A tryptophan sits on a strand of the target, ribosomal silencing factor RsfS from an unclassified Sulfurovum. Its broad indole ring belongs to a site built from strands, helices and loops, approached here by a nanobody.

Target sequence: METKLELIKKILDEKKAEDIESVDLSNIDYIAQKVVIASSLGGKHTDALYIHLKEALREHGEKFVATDETEDWIVADLGDIMIHIMTPQYRKIYTIEKFLEELKQSKREFI

Starting nanobody: QVQLQESGGGLVQPGGSLRLSCAASGTTYPMILVGWYRQAPGKERELVASIPTELLIFYAESVEGRFTISRDNVKNTLYLQMNSLKPEDTAMYYCRDYANESWGQGTQVTVSS

Co-folded model of the target and the binder:
Amino acid sequence: METKLELIKKILDEKKAEDIESVDLSNIDYIAQKVVIASSLGGKHTDALYIHLKEALREHGEKFVATDETEDWIVADLGDIMIHIMTPQYRKIYTIEKFLEELKQSKREFI
Amino acid sequence: QVQLQESGGGLVQPGGSLRLSCAASGTTYPMILVGWYRQAPGKERELVASIPTELLIFYAESVEGRFTISRDNVKNTLYLQMNSLKPEDTAMYYCRDYANESWGQGTQVTVSS
């Protein structure tokens, strides 16, 4: 059975997103459990990826609970999964994967 | 070369409030991946709050419900509103910009009874 995470990554890949990565934050209790990060080809493609993803998820009974939309960076929250769609320039400048990995490491030692 | 400057620290009584600011210069990009850390004497620097996006906000358990992190993208300034301050909050407070791997020089917060 296809998970919600697998569906999201499949849609992004089908619509030509690049460098699709996911980060598992399930050991960190108060943030979305999973984060997906994908690169668009540019600002129009960023918006197109978001629209396609929103429509496909709606067809599977899922709705975004919140979004933060800019031309170069869209963040969409499903509650348990947070999706980042970024232009390559913004992804290079704002290294969200590195930040999330540092956060995981700091919380790992809390146990 | 990005430079960060904290301000707003000071001496305050328990139960009081302070608002810290962190202004960035030397960049044309907004500070997005940002947070506040603190270090008490003899202790390791610890994460207090971060706001990598408006939808992903983290607070340390010890400050949750009392501190509020926010950002003004027009002024390129990061804020930390600190309410219901306790002596345990006494520390040097630093802002960090993860994208530029930058730290500020710090602002002292002292909460004394």

All structures and binding changes described here are computational predictions, not experimental observations. Numbering runs sequentially along each chain, without an antibody scheme. Each mutant is built on the best design so far, called the reference, and compared with it.

## Mutant 1: Glu54Lys

Binder Glu54, in CDR2, has no assignable contacts, because the starting nanobody cannot be placed reliably. With lysine, computed binding goes up, and this mutant becomes the reference. Lys54 forms a salt bridge with target Asp68, lies against Trp73 and Val75, and hydrogen-bonds to Thr70 and the Trp73 backbone. The charge reversal probably turns repulsion from Asp68 into attraction.

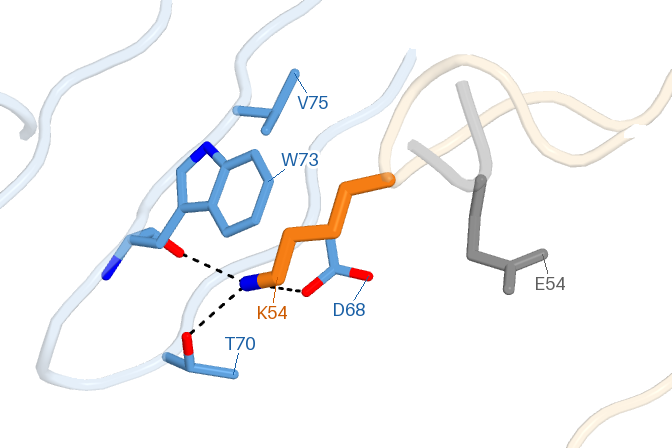
Glu54Lys with the old side chain gray, the new one orange, and target Asp68, Thr70, Trp73 and Val75 blue. Throughout, dashed lines are the polar contacts of just the one model drawn; some don't hold up in repeat predictions, and the text doesn't count them.

## Mutant 2: Tyr29Glu/Phe58Lys

In CDR1, Tyr29 hydrogen-bonds to target Gln89 and touches Ile93; in CDR2, Phe58 rests on target Ile31. The modelled interface deteriorates sharply, leaving no dependable pose. Trading two rings for charges may cost too much nonpolar packing.

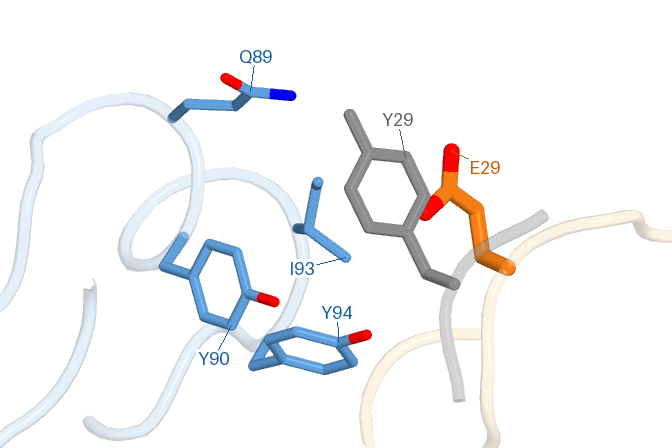
Tyr29Glu with target Gln89, Tyr90, Ile93 and Tyr94.

## Mutant 3: Ile32Leu

Ile32 of CDR1 lies against target Trp73 and Tyr94. Its isomer makes the modelled interaction weaker. Leucine keeps both partners, but the binder shifts, losing contacts that include the hydrogen bond from its Lys54 to target Thr70. The different branching may alter how the loop settles.

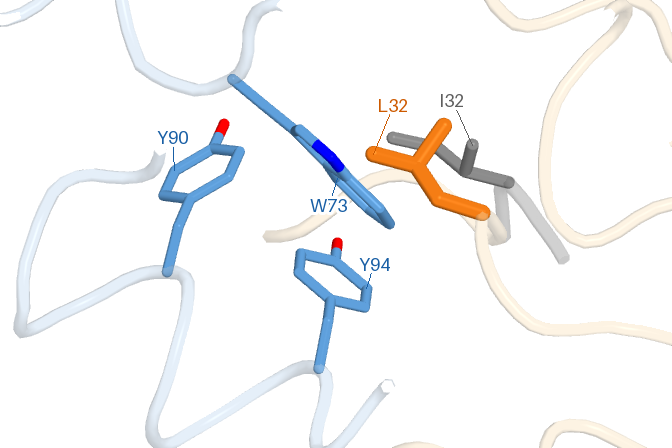
Ile32Leu with target Trp73, Tyr90 and Tyr94.

## Mutant 4: Ile32Met/Thr53Val

Binder Ile32 touches those same two rings, while Thr53 of CDR2 contacts target Met82. Computed binding goes down steeply, and the binder's placement becomes uncertain. Either the longer methionine or the lost hydroxyl could be responsible.

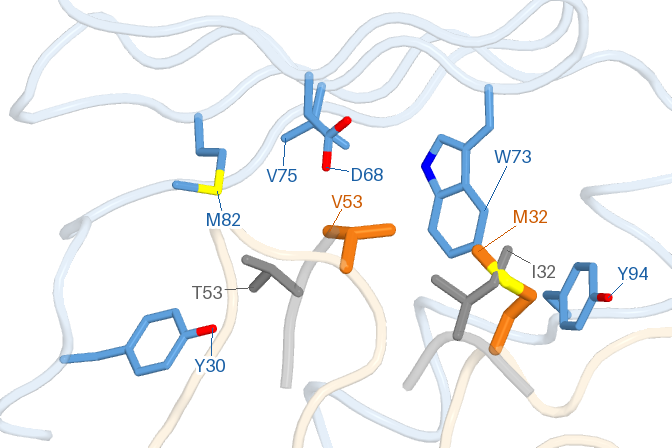
Ile32Met/Thr53Val with target Tyr30, Asp68, Trp73, Val75, Met82 and Tyr94.

## Mutant 5: Ala99Val

Ala99 of CDR3 touches target Tyr94. With valine, the modelled interface deteriorates. The larger side chain also reaches target Ile93, but the pose moves and binder Lys54 loses both hydrogen bonds. The local gain appears to be outweighed by losses elsewhere.

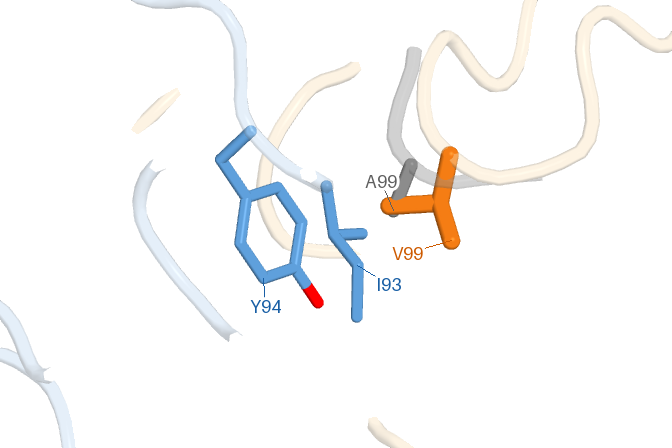
Ala99Val with target Ile93 and Tyr94, the old binder overlaid on the new pose.

## Mutant 6: Phe58Asp

Binder Phe58 rests on target Ile31. The modelled interaction gets stronger with aspartate, which is carried forward. Asp58 contacts target Tyr30 and forms a salt bridge with Lys107, the likely source of the gain. The pose also shifts, bringing framework residues Tyr37 and Leu47 to target Ser106.

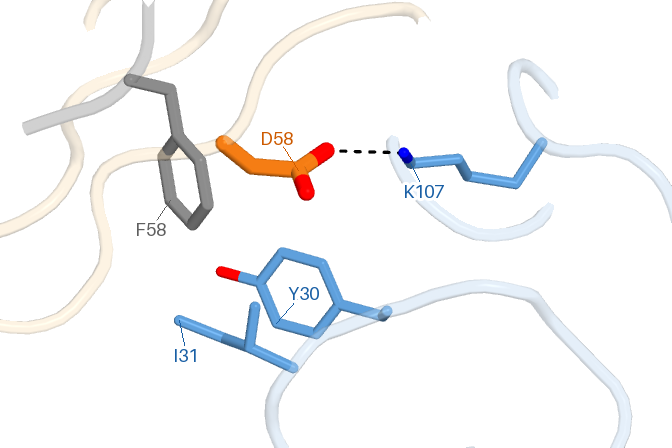
Phe58Asp with target Tyr30, Ile31 and Lys107.

## Mutant 7: Ile32Arg/Ser50Lys/Leu55Phe

Binder Ile32 meets target Trp73 and Tyr94. In CDR2, Ser50 touches target Phe99, and Leu55 covers target Ala66, Thr67, Asp68 and Val75. Computed binding goes far down, with no trustworthy pose. Three larger side chains, two of them charged, probably crowd these largely nonpolar contacts.

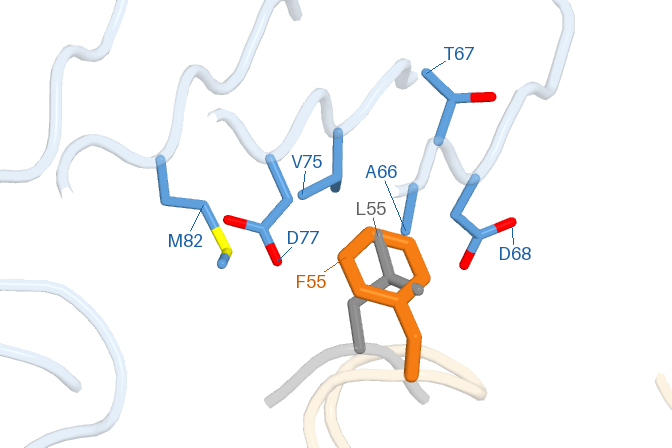
Leu55Phe with target Ala66, Thr67, Asp68, Val75, Asp77 and Met82.

## Mutant 8: Tyr29Trp/Pro52Ala/Ala99Val

Binder Tyr29 touches target Ile93, Pro52 of CDR2 touches target Phe99, and Ala99 only grazes the target around Tyr94. The modelled interface improves, and all three substitutions enter the reference.

Trp29 spreads across target Gln89, Tyr90, Ile93 and Tyr94, while Ala52 stays on target Phe99. Val99 contacts target Tyr94 and makes a backbone hydrogen bond to Lys98. The larger ring plausibly helps, but its effect is not isolated. Valine, unfavorable alone earlier, may suit this pose or simply be carried by its companions.

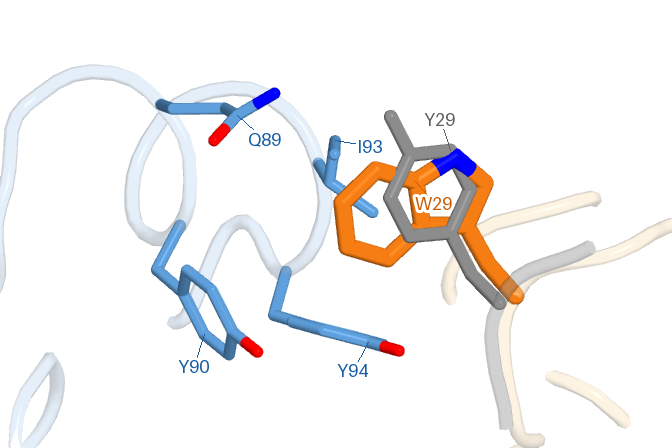
Tyr29Trp with target Gln89, Tyr90, Ile93 and Tyr94.

## Mutant 9: Pro30Phe/Arg96Thr

The backbone of Pro30 in CDR1 hydrogen-bonds to target Tyr94, and Arg96 in CDR3 forms a salt bridge with target Glu102. The modelled interaction gets much weaker, and no reliable arrangement emerges. Losing proline's rigidity, the charge pair or both could explain this.

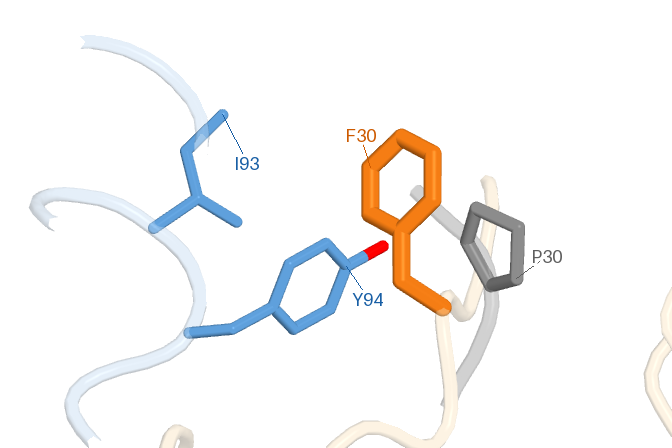
Pro30Phe overlaid on the earlier pose, with target Ile93 and Tyr94.

## Mutant 10: Ile32Leu/Leu55Ile

Binder Ile32 still touches target Trp73 and Tyr94, while Leu55 spans target Ala66 to Asp68, Val75 and Met82. Computed binding goes up, and both substitutions are kept.

Their partners are unchanged, except that Ile55 leaves target Met82. Nearby, binder Leu33 gains target Trp73, and binder Thr53 and the Lys54 backbone hydrogen-bond to target Asp68. Altered branching may seat these neighbors better. Since Ile32Leu alone is unfavorable in mutant 3, either context matters or Leu55Ile outweighs its cost.

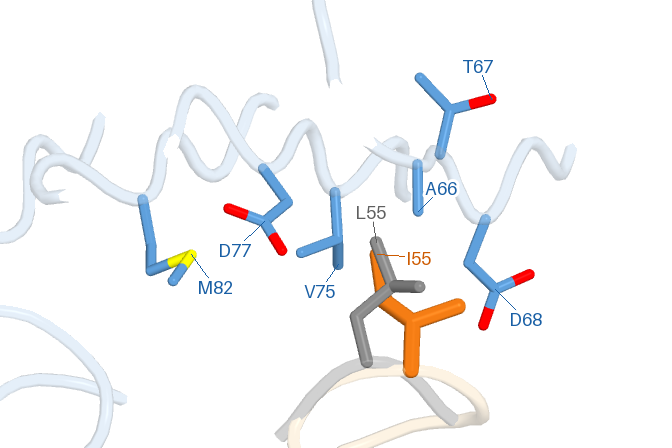
Leu55Ile with target Ala66, Thr67, Asp68, Val75, Asp77 and Met82.

## Mutant 11: Leu33Val/Arg96Ile

Leu33 of CDR1 nestles among target Trp73, Tyr94, Ile96 and Phe99; binder Arg96 pairs with target Glu102. Here the modelled interface deteriorates. Valine reaches only Tyr94 and Phe99, and isoleucine cannot form the salt bridge. Binder Glu101 also loses its bridge to target Lys98. Shorter reach and lost charge pairing probably both contribute.

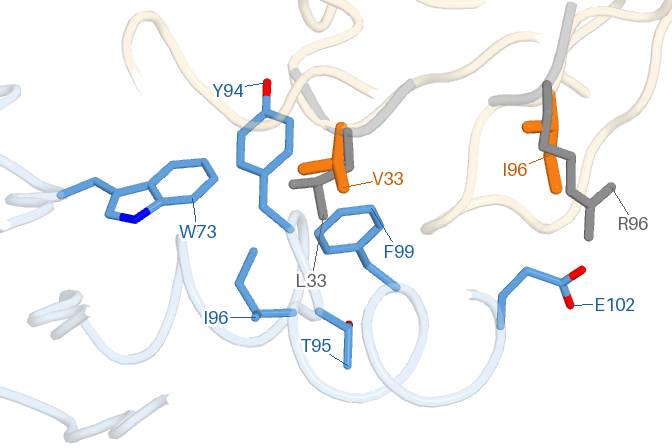
Leu33Val/Arg96Ile with target Trp73, Tyr94, Thr95, Ile96, Phe99 and Glu102.

## Mutant 12: Lys54Arg/Tyr98Leu

Binder Lys54 holds target Asp68 through a salt bridge and a backbone hydrogen bond; Tyr98 of CDR3 lies on target Phe99 and Glu102. Computed binding goes down heavily, and the pose is undetermined. Charge is conserved, so arginine's shape or the missing ring is the likelier cause.

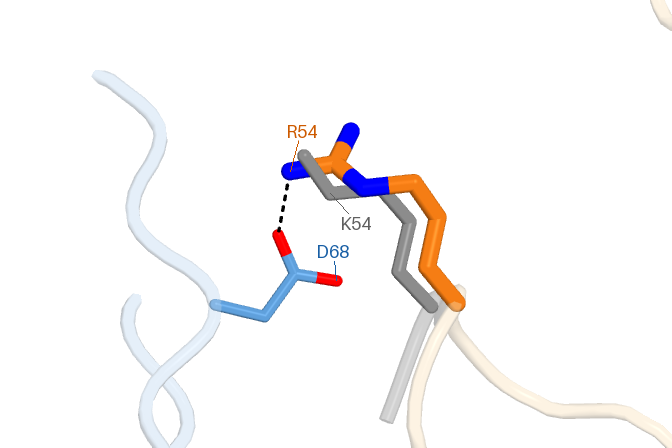
Lys54Arg with target Asp68.

## Mutant 13: Ala52Arg/Tyr98Leu

Binder Ala52 and Tyr98 both touch target Phe99, with the tyrosine also reaching Glu102. The result is a far weaker modelled interaction without a credible pose. Suspicion falls on the recurring Tyr98Leu, although arginine may also be too large for alanine's place.

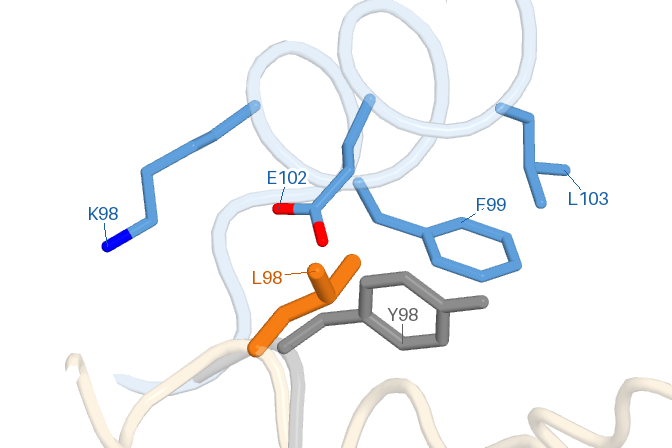
Tyr98Leu overlaid on the earlier pose, with target Lys98, Phe99, Glu102 and Leu103.

## Mutant 14: Ile57Glu/Arg96Thr/Tyr98Gln

Ile57 of CDR2 only brushes target Ile31, whereas binder Arg96 and Tyr98 together engage target Glu102 and Phe99. The modelled interface deteriorates severely, and the binder cannot be positioned with confidence. Removing CDR3's charge pair and ring is a plausible cause, though the added glutamate may contribute.

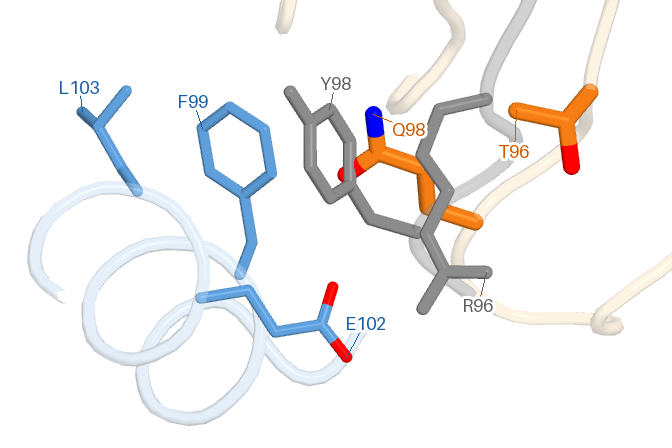
Arg96Thr/Tyr98Gln with target Phe99, Glu102 and Leu103.

## Mutant 15: Pro30Thr

Binder Pro30 hydrogen-bonds through its backbone to target Tyr94. This single substitution sends computed binding far down. Threonine loses that bond, and neighboring Trp29 comes off target Tyr90, Ile93 and Tyr94. Proline probably holds CDR1 in a shape that presents both backbone and indole.

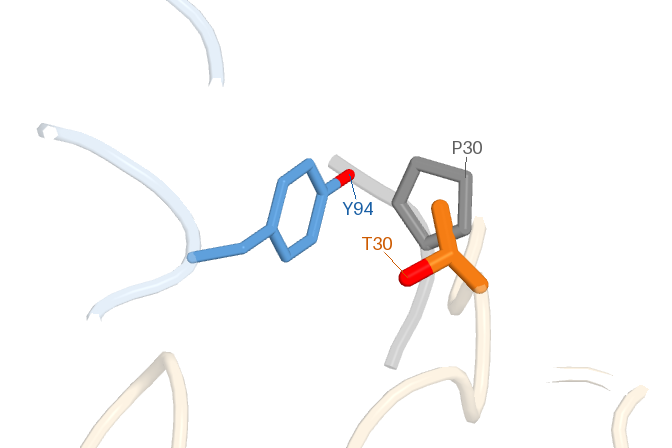
Pro30Thr with target Tyr94.

## Mutant 16: Ser50Thr/Asp58Asn

Binder Ser50 skims target Tyr30 and Leu103. Binder Asp58 contacts target Tyr30 and Ile31, hydrogen-bonds to the Ile31 backbone and pairs with Lys107. The modelled interaction becomes much weaker. Thr50 reaches target Phe99, but Asn58 retains only target Tyr30. Loss of the negative charge is the likely reason, consistent with mutant 6, though the two substitutions are not separated.

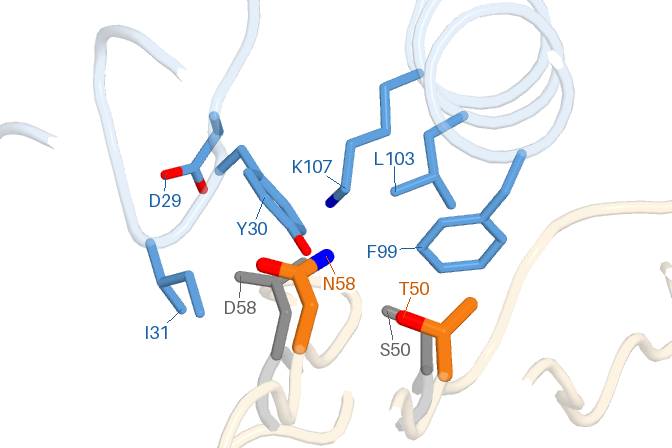
Ser50Thr/Asp58Asn with target Asp29, Tyr30, Ile31, Phe99, Leu103 and Lys107.

## Mutant 17: Thr53Ser/Leu56Ala

Binder Thr53 hydrogen-bonds to target Asp68 and touches Trp73 and Val75; Leu56 of CDR2 contacts target Ile31, Val75 and Met82. The modelled interface improves, and both substitutions stay. Ser53 keeps the hydrogen bond and now lies against target Asp68, while Ala56 makes little contact. Binder Ile55 gains target Ala76, and Trp29 regains target Gln89. Smaller side chains may let the loop settle, but the contacts do not fully explain the gain.

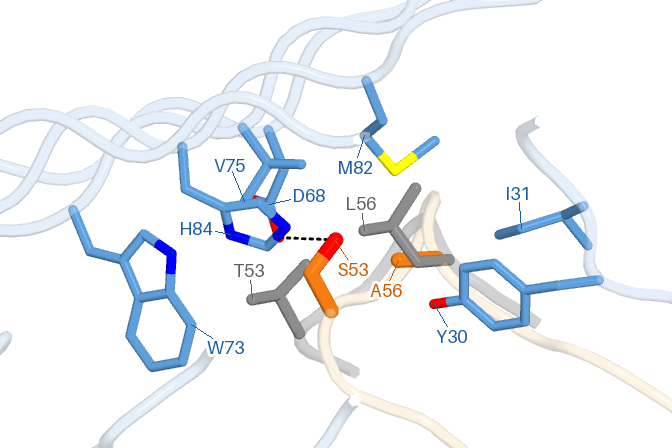
Thr53Ser/Leu56Ala with target Tyr30, Ile31, Asp68, Trp73, Val75, Met82 and His84.

## The resulting design

Mutant 17 is the best overall, with a confidently predicted interface and computed binding far above the start. It carries Tyr29Trp/Ile32Leu/Pro52Ala/Thr53Ser/Glu54Lys/Leu55Ile/Leu56Ala/Phe58Asp/Ala99Val.

Final sequence: QVQLQESGGGLVQPGGSLRLSCAASGTTWPMLLVGWYRQAPGKERELVASIASKIAIDYAESVEGRFTISRDNVKNTLYLQMNSLKPEDTAMYYCRDYVNESWGQGTQVTVSS

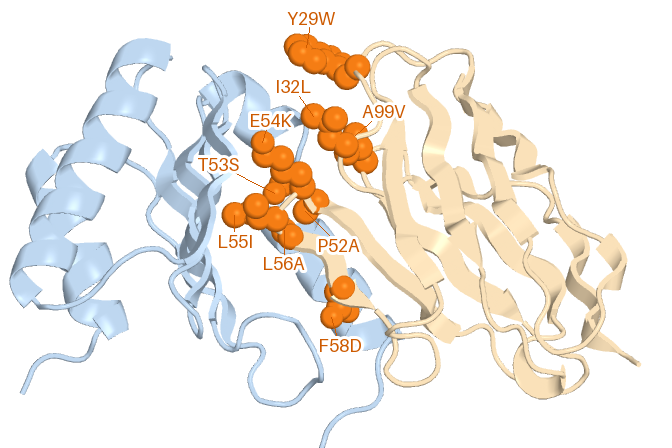
The final complex, with the target pale blue, the binder pale orange and side chains that differ from the start as orange spheres.

## What this target wants

The predictions favor nonpolar cover for target Trp73, Tyr94, Phe99 and their surroundings. The binder supplies it with rings at 29 and 98 and aliphatic side chains at 32 and 33, while Pro30 appears to shape CDR1. Against the target's strands, the favored CDR2 combines a small hydroxyl-bearing residue at 53, a branched aliphatic one at 55 and alanine at 56.

Around this core, the predictions favor complementary charges: binder Asp58 for target Lys107, binder Arg96 for target Glu102, and binder Glu101 for target Lys98. Lysine is preferred to glutamate at binder position 54, beside target Asp68, although the final model shows packing and a backbone hydrogen bond there without the salt bridge.

The computed results argue against replacing binder Pro30. With less certainty, because the substitutions come in groups, they also argue against neutralizing binder positions 58 or 96, shortening Leu33, removing the rings at 29 or 98, and placing long charged side chains at 32, 50 or 52.